Designing a minibinder for Thioredoxin-like protein 4A

Target, Thioredoxin-like protein 4A: MCLRRPHPSFPLPVPTRPGASRHPYLRGKARHPPARMSYMLPHLHNGWQVDQAILSEEDRVVVIRFGHDWDPTCMKMDEVLYSIAEKVKNFAVIYLVDITEVPDFNKMYELYDPCTVMFFFRNKHIMIDLGTGNNNKINWAMEDKQEMIDIIETVYRGARKGRGLVVSPKDYSTKYRY

Starting binder: MREFSPEEVERIRRAFAENFERIYADYLRKGRPQYVEANGGEFDPEEFAEYVRRLAELRFSVKLNQLRQQ

Here is the predicted structure of the unmutated complex.
């Protein structure tokens, strides 16, 4: 049975051309005085920019930190993310999102922690089994740079093979529980 | 973590489709101006419709993963 017929509550769009969603809209550079590592990473300022950042990458993992630049947990996470951004640039891109400025995803993505990191690849949310019971996100301050690199690389390699769930190289069940 | 058969995924997708009209209306209201600006002031209804469809698929992927964690 084919379920592709449009329904009045979920109509399919008119016929479209493939590949039209890639557009460079994030051209800004960090222009603020150096005080926190967060301002050195690109920020997304509305729901459209978040969606576009995810949709615009065909060959890299999109890493998004949801939270606040001033939050202590976010500050620790952002220091790690900034420090590794150049090292992972060939297979990942990293963005920061303020969840008060961009409230669009708070309920839908269950962004109830002070700091949430999520991974996306080719228009899909990618789960990672960290041993914590929550495979959808990292919601603590991961302070080890190499561990974060290993996680992003693991997401990249698994997602490229079409996997929606990858297994973290390190088990975090003894350190964090969901 | 709950695993879903292909038939279950399609059932969930149909239930999610009941909310697609709302997603599309929100994007027309909130996202169309940004979309037009990003495309050099041009609005192509076919490209925009495909963009919104891809967005719905993205949102569905997050929803499905949340259901898997129940």
């Amino acid at each position: 049975m084919c379920l592709r017929r449009p329904h009045p509550s979920f109509p399919l769009p008119v016929p479209t051309r493939p590949g039209a969603s890639r557009h460079p809209y994030l051209r800004g550079k960090a222009r603020h005085p150096p005080a926190r590592m967060s301002y050195m990473l690109p920020h997304l300022h509305n729901g459209w920019q978040v969606d576009q950042a995810i949709l615009s990458e065909e060959d890299r993992v999109v890493v998004i930190r949801f939270g606040h630049d001033w939050d202590p947990t976010c500050m620790k996470m952002d220091e790690v993310l900034y420090s590794i951004a150049e090292k992972v640039k060939n297979f990942a891109v990293i963005y920061l999102v303020d969840i008060t400025e961009v409230p669009d995803f708070n309920k839908m993505y269950e962004l109830y922690d002070p700091c949430t990191v999520m991974f996306f690849f080719r228009n899909k949310h990618i789960m990672i089994d960290l041993g914590t019971g929550n495979n959808n996100k990292i919601n603590w301050a991961m302070e080890d740079k190499q561990e974060m690199i290993d996680i992003i690389e693991t997401v990249y390699r698994g997602a490229r093979k079409g996997r929606g769930l990858v297994v973290s190289p390190k088990d975090y069940s003894t350190k964090y529980r969901y | 973590m709950r695993e879903f058969s292909p038939e279950e995924v399609e059932r969930i997708r149909r239930a999610f489709a009941e909310n697609f009209e709302r997603i599309y209306a929100d994007y027309l209201r909130k996202g169309r101006p940004q979309y037009v600006e990003a495309n050099g002031g041009e609005f192509d209804p076919e490209e925009f419709a495909e963009y919104v469809r891809r967005l719905a698929e993205l949102r569905f992927s997050v929803k499905l993963n949340q259901l898997r964690q129940q």

All structures and binding effects described here are computed predictions, not experimental measurements.

1. Q: With the starting binder as the reference, what do its substitutions E10->W/R59->Q/S61->Q do? A: Predicted binding is greatly reduced. Binder position 10 makes no steady contact, and Q61 keeps serine's contacts. Neutral Q59, however, loses the salt bridge to target D51 and the packing against target F105, a likely cause. The binder also shifts, and its N65 loses a hydrogen bond to the target H125 backbone.

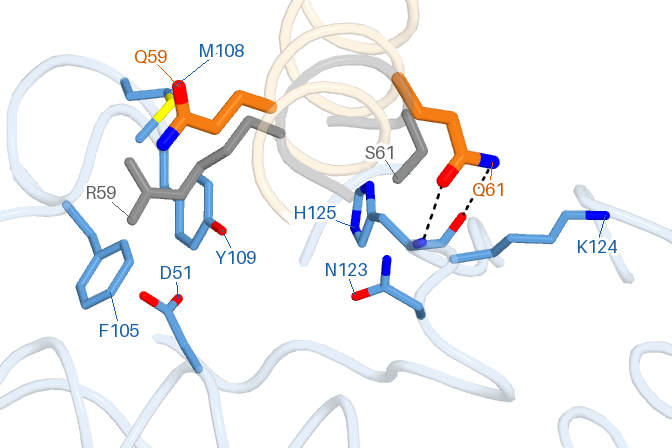
R59->Q/S61->Q near target D51, F105, M108 and H125, with old side chains gray, new ones orange and target residues blue. Throughout, dashed lines are the polar contacts of just the one model drawn; the text counts only contacts that most of the models share.

2. Q: How does E21->R/L58->Q/R59->V fare? A: It is predicted to destabilize the complex severely. No reliable binding arrangement emerges. In the reference, binder E21 has no steady partner, while L58 in helix 2 rests against target I54, F120, N123 and K124. Making that leucine polar while removing the neighboring salt bridge plausibly undermines the interface.

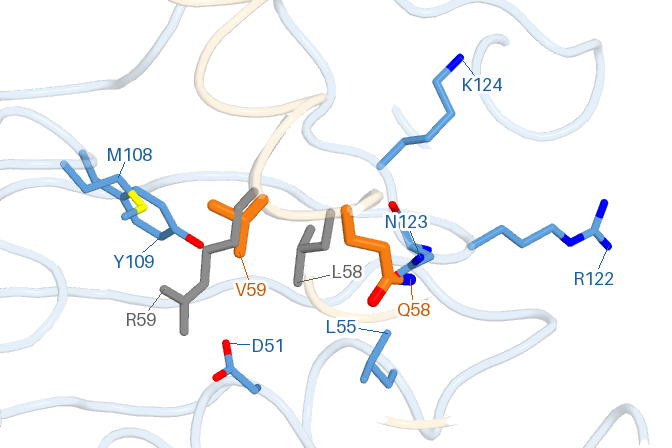
L58->Q/R59->V overlaid on the reference pose, near target D51, L55, N123 and K124.

3. Q: What follows from E3->H/I12->L/L55->V? A: Predicted binding is improved, and this design becomes the reference. Binder positions 3 and 12 make no steady contact, and V55 touches target D51 as leucine does. The binder shifts and its M1 gains contact with target N135, but no single substitution can be credited.

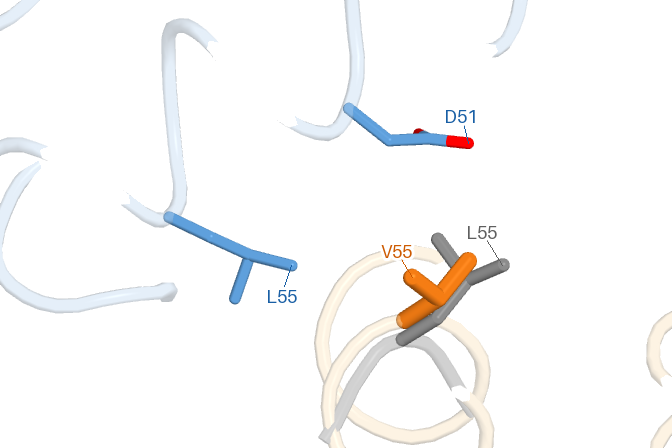
Binder L55->V beside target D51 and L55.

4. Q: What is the effect of Q34->L/L58->F/N65->K? A: The design is predicted to be very harmful. Its placement on the target is uncertain. In the reference, binder Q34 lies against target W48, and binder N65 hydrogen-bonds to both the backbone and side chain of target H125. Lysine may not reproduce those bonds, and phenylalanine may crowd the leucine's site.

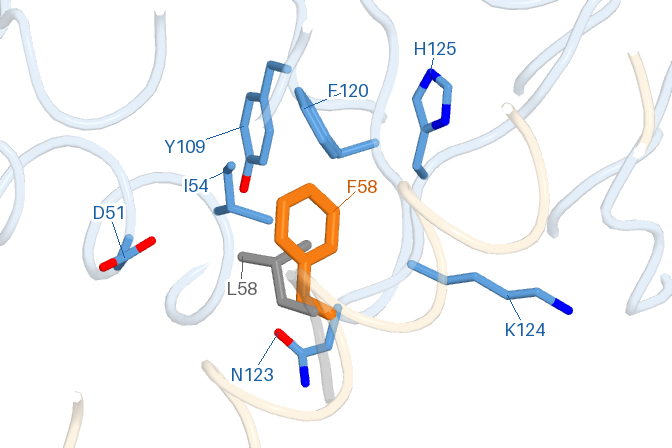
L58->F overlaid on the reference pose, among target I54, F120, N123 and K124.

5. Q: How does M1->H/Y27->I/E57->L compare? A: Predicted binding is reduced. None of the new residues contacts the target steadily. Binder M1's packing on target M127 and N135 disappears, as do binder Y27's packing on target W48 and D51 and its hydrogen bond to the latter, which isoleucine cannot form. These losses and a shifted pose probably outweigh the change at peripheral position 57.

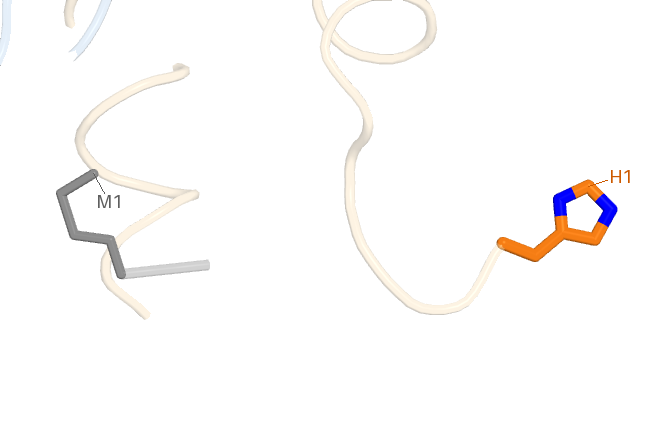
M1->H, with the old binder overlaid on the new pose and no target residue close enough to draw.

6. Q: What does E57->D do alone? A: Predicted binding is essentially unchanged, and the reference stays. Either acid only grazes target N123, suggesting that side-chain length matters little at this helix 2 position.

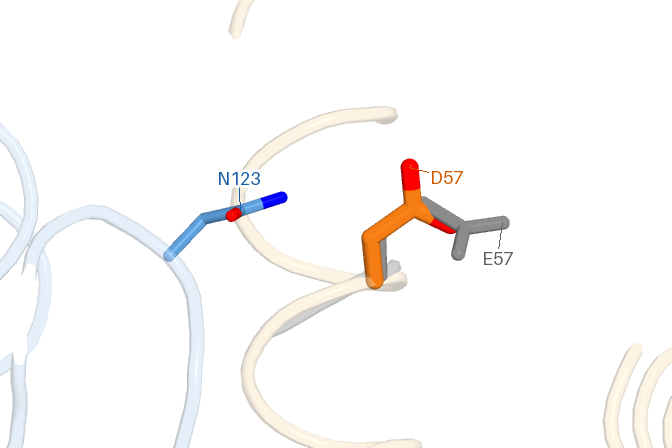
E57->D beside target N123, with the old binder overlaid on the new pose.

7. Q: And N65->L alone? A: It is predicted to destabilize the complex greatly. No dependable pose is found. Leucine is close to asparagine in size but lacks the amide that bonds to target H125, so this helix 2 site appears to need specific hydrogen bonding beyond its packing on target M127.

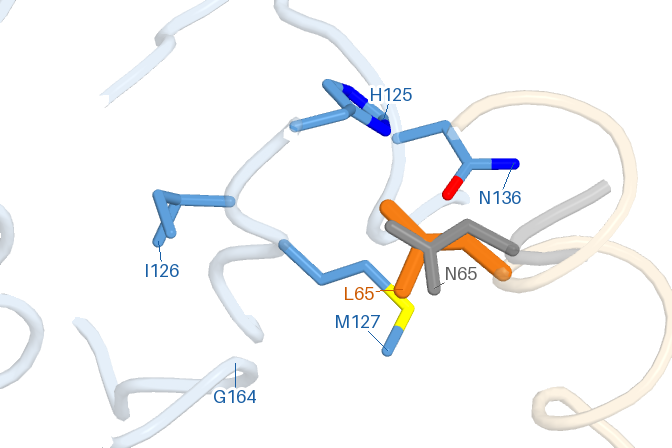
N65->L overlaid on the reference pose, near target H125, M127 and N136.

8. Q: What comes of R54->Y/N65->E/Q66->R? A: Predicted binding is sharply reduced. Binder Y54 adds packing on target V14, and binder R66 forms a salt bridge with target E110. Yet binder E65 loses hydrogen bonds to target N136 and the H125 backbone, and the shifted pose brings binder D26 near the like-charged target D104. The new contacts apparently cannot compensate.

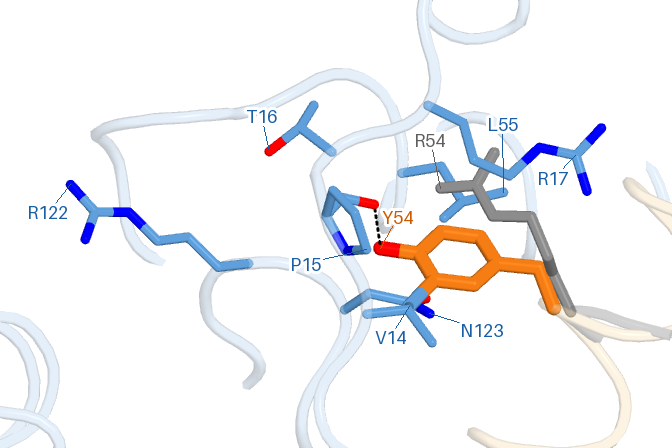
R54->Y near target V14, L55 and N123, with the old binder overlaid on the new pose.

9. Q: What happens with G31->A? A: This substitution is predicted to stabilize the complex and joins the reference. Glycine in helix 1 hardly reaches target W48, whereas alanine's methyl group packs against it. That small nonpolar contact, alanine's greater preference for helices, or both may explain the gain.

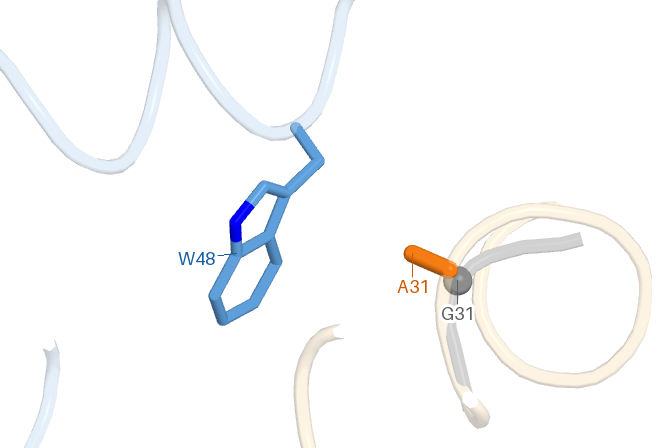
G31->A beside target W48, with the old binder overlaid on the new pose.

10. Q: How does Q34->L/N39->V/Q69->K perform? A: It is predicted to be harmful. Binder L34 still meets target W48, and position 39 gives up only marginal contacts. Near the end of helix 2, K69 trades hydrogen bonds with target N135 and the G133 backbone for a salt bridge to target E110, possibly a poor exchange.

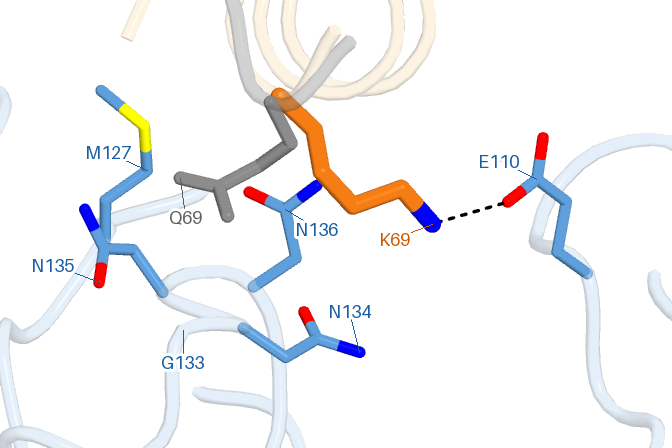
Q69->K near target E110, G133 and N135.

11. Q: What does Y27->K/E37->L/N65->Y do? A: A large reduction in binding is predicted. Binder K27 loses tyrosine's contacts with target W48 and D51, while position 37 has no steady partner. Binder Y65 packs against target M127 and N136 but no longer bonds to target H125, and the pose moves. Losing hydrogen bonds from both helices is the likely problem.

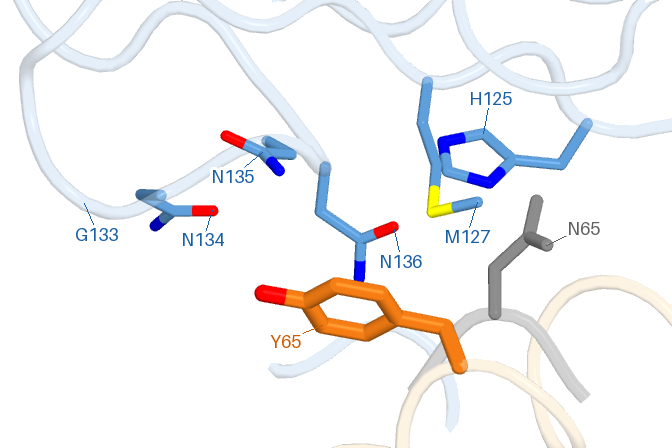
N65->Y near target H125, M127 and N136.

12. Q: What about Y35->N/Y51->W/S61->N? A: The design is predicted to destabilize the complex. Binder N35 loses tyrosine's contact with target F10. Binder W51 touches target Q52 and L55 but gives up the Q52 hydrogen bond and packing on target F10 and W48. Since binder N61 preserves serine's contacts, the two tyrosine replacements are the likelier cause.

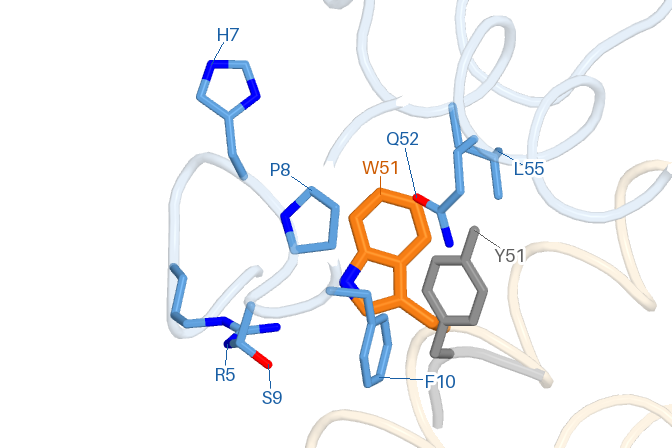
Y51->W near target F10, Q52 and L55.

13. Q: What results from the reversal V55->L? A: It is predicted to be harmless but brings no clear gain, so valine stays. Both residues pack against target D51. Binder Y27 and A31 lose contact with target W48, while that tyrosine picks up target G47 and D104, perhaps an even trade.

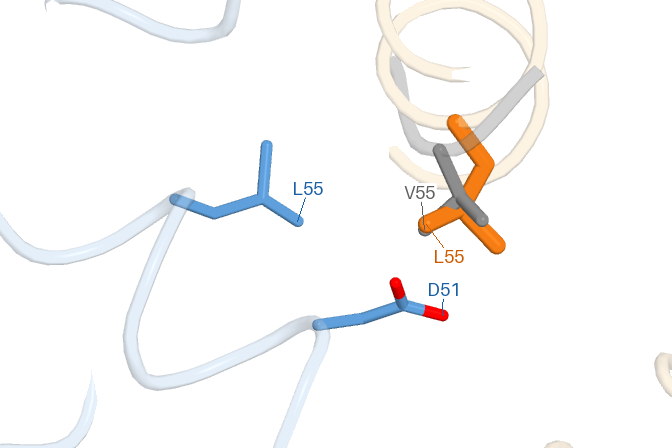
Binder V55->L beside target D51 and L55.

14. Q: How does Y27->F/R59->P/R68->I fare? A: Predicted binding is greatly reduced. The binder cannot be placed with confidence. Its Y27 hydroxyl and R59 charge, which both engage target D51 in the reference, are gone, and proline may also distort helix 2. Binder R68 only brushes target M127 and probably matters less.

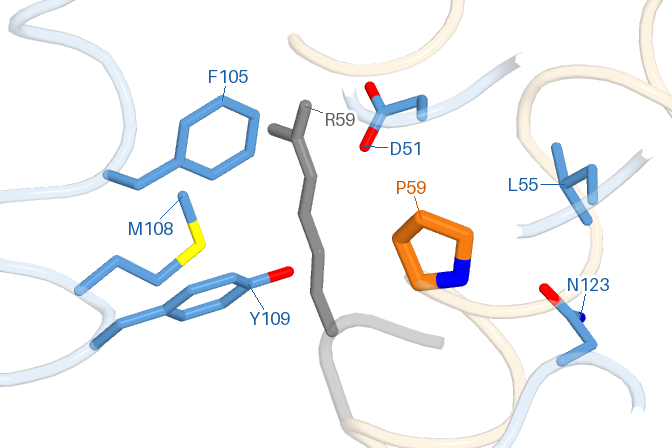
R59->P overlaid on the reference pose, near target D51, F105 and M108.

15. Q: What is the effect of E57->W/N65->E/Q69->M? A: Strong destabilization of the complex is predicted. Binder W57 finds no steady partner, E65 keeps only its packing on target M127, and binder M69 lacks glutamine's bonds to target G133 and N135. As the pose shifts, binder S61 also releases target H125. The loss of this polar network probably accounts for the result.

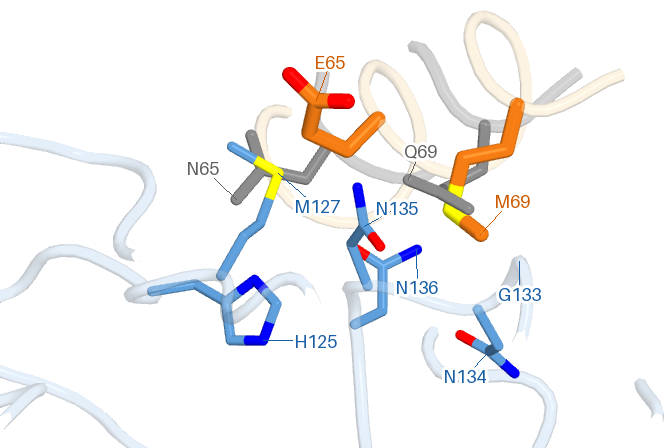
N65->E/Q69->M near target H125, M127, G133 and N135.

16. Q: How does Y51->K/E57->D/L58->M compare? A: Predicted binding is about unchanged, and the reference is kept. Binder K51 loses target F10 and L55 but still touches target W48 and bonds to Q52. Binder D57 remains peripheral, and M58 retains target I54, F120 and N123. Flexible, nonpolar methionine seems able to stand in for leucine, though new contacts elsewhere may help.

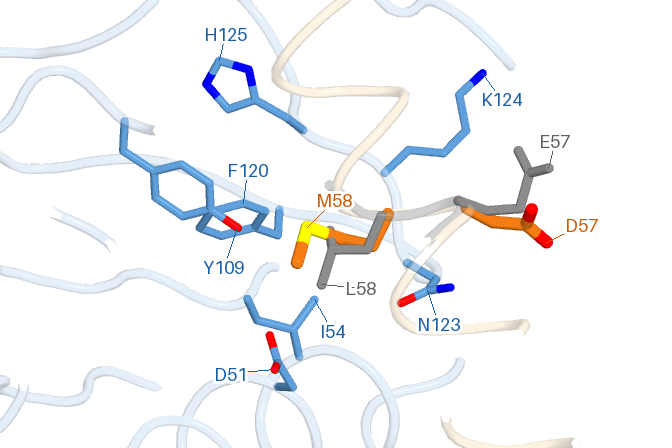
E57->D/L58->M near target I54, F120 and N123.

17. Q: What does A31->D do? A: It is predicted to be harmful. Aspartate still packs against target W48, so lost contact is not the explanation. A charge beside the aromatic ring may be costly to desolvate, and aspartate favors helices less than alanine does.

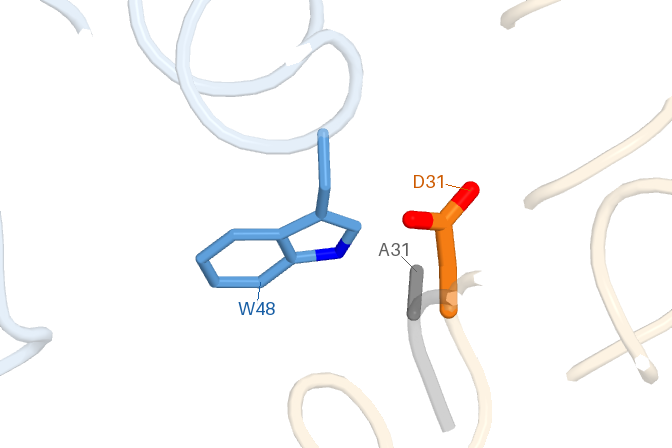
A31->D beside target W48.

18. Q: What follows from P6->E/A15->E/V52->K? A: The design is predicted to be helpful and becomes the reference. None of these positions contacts the target steadily, before or after. Binder Y27 and A31 leave target W48, and the tyrosine gains target G47, D104 and F105. A similar rearrangement brings no gain in design 13, so the contacts do not clearly explain this result.

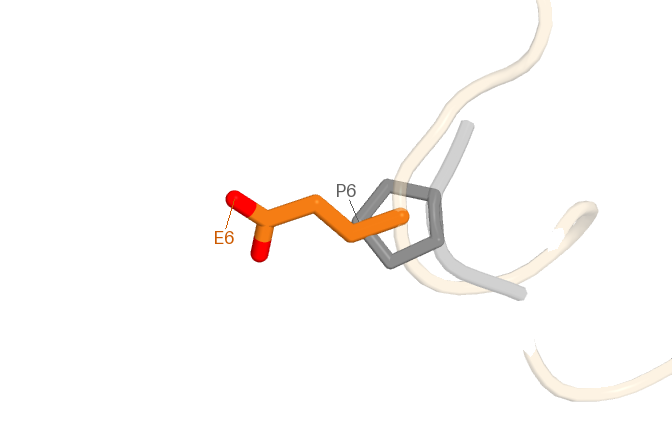
P6->E, with no target residue close enough to draw.

Design 18 is the best overall, with predicted binding greatly improved over the start. It carries E3->H/P6->E/I12->L/A15->E/G31->A/V52->K/L55->V.

Final binder: MRHFSEEEVERLRREFAENFERIYADYLRKARPQYVEANGGEFDPEEFAEYKRRVAELRFSVKLNQLRQQ

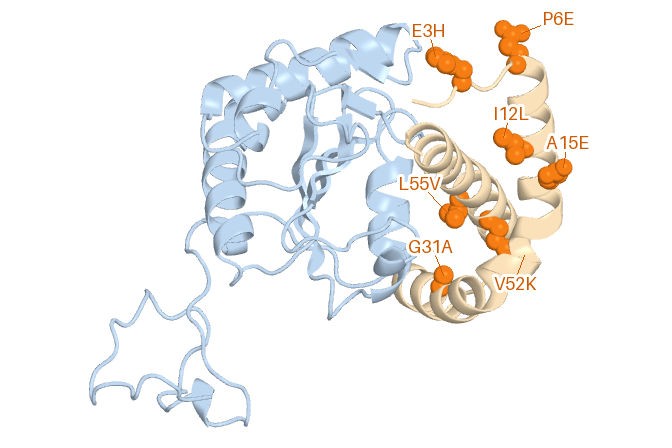
The final complex, with the target pale blue, the binder pale orange and side chains that differ from the start as orange spheres.

The predictions favor a binder whose helix 2 carries most of the interface. The clearest preference is asparagine at 65, hydrogen-bonded to target H125: every design replacing it fares far worse. Evidence from combined substitutions supports arginine at 59 to pair with target D51, leucine or methionine at 58 against target I54 and F120, and glutamine at 69 for the target loop around G133. Binder position 51 appears to suit tyrosine or lysine, which can both pack and hydrogen-bond, while 55 accepts valine or leucine and 57 either acid.

On helix 1, the predictions favor alanine at 31 and, less certainly, tyrosine at 27 to bond with target D51. They disfavor aspartate at 31 and designs that put proline or other neutral residues at 59, or glutamine or phenylalanine at 58. Avoid giving up established hydrogen bonds for extra packing or a salt bridge to target E110, since predicted binding is reduced in the designs that do so at binder positions 65 and 69.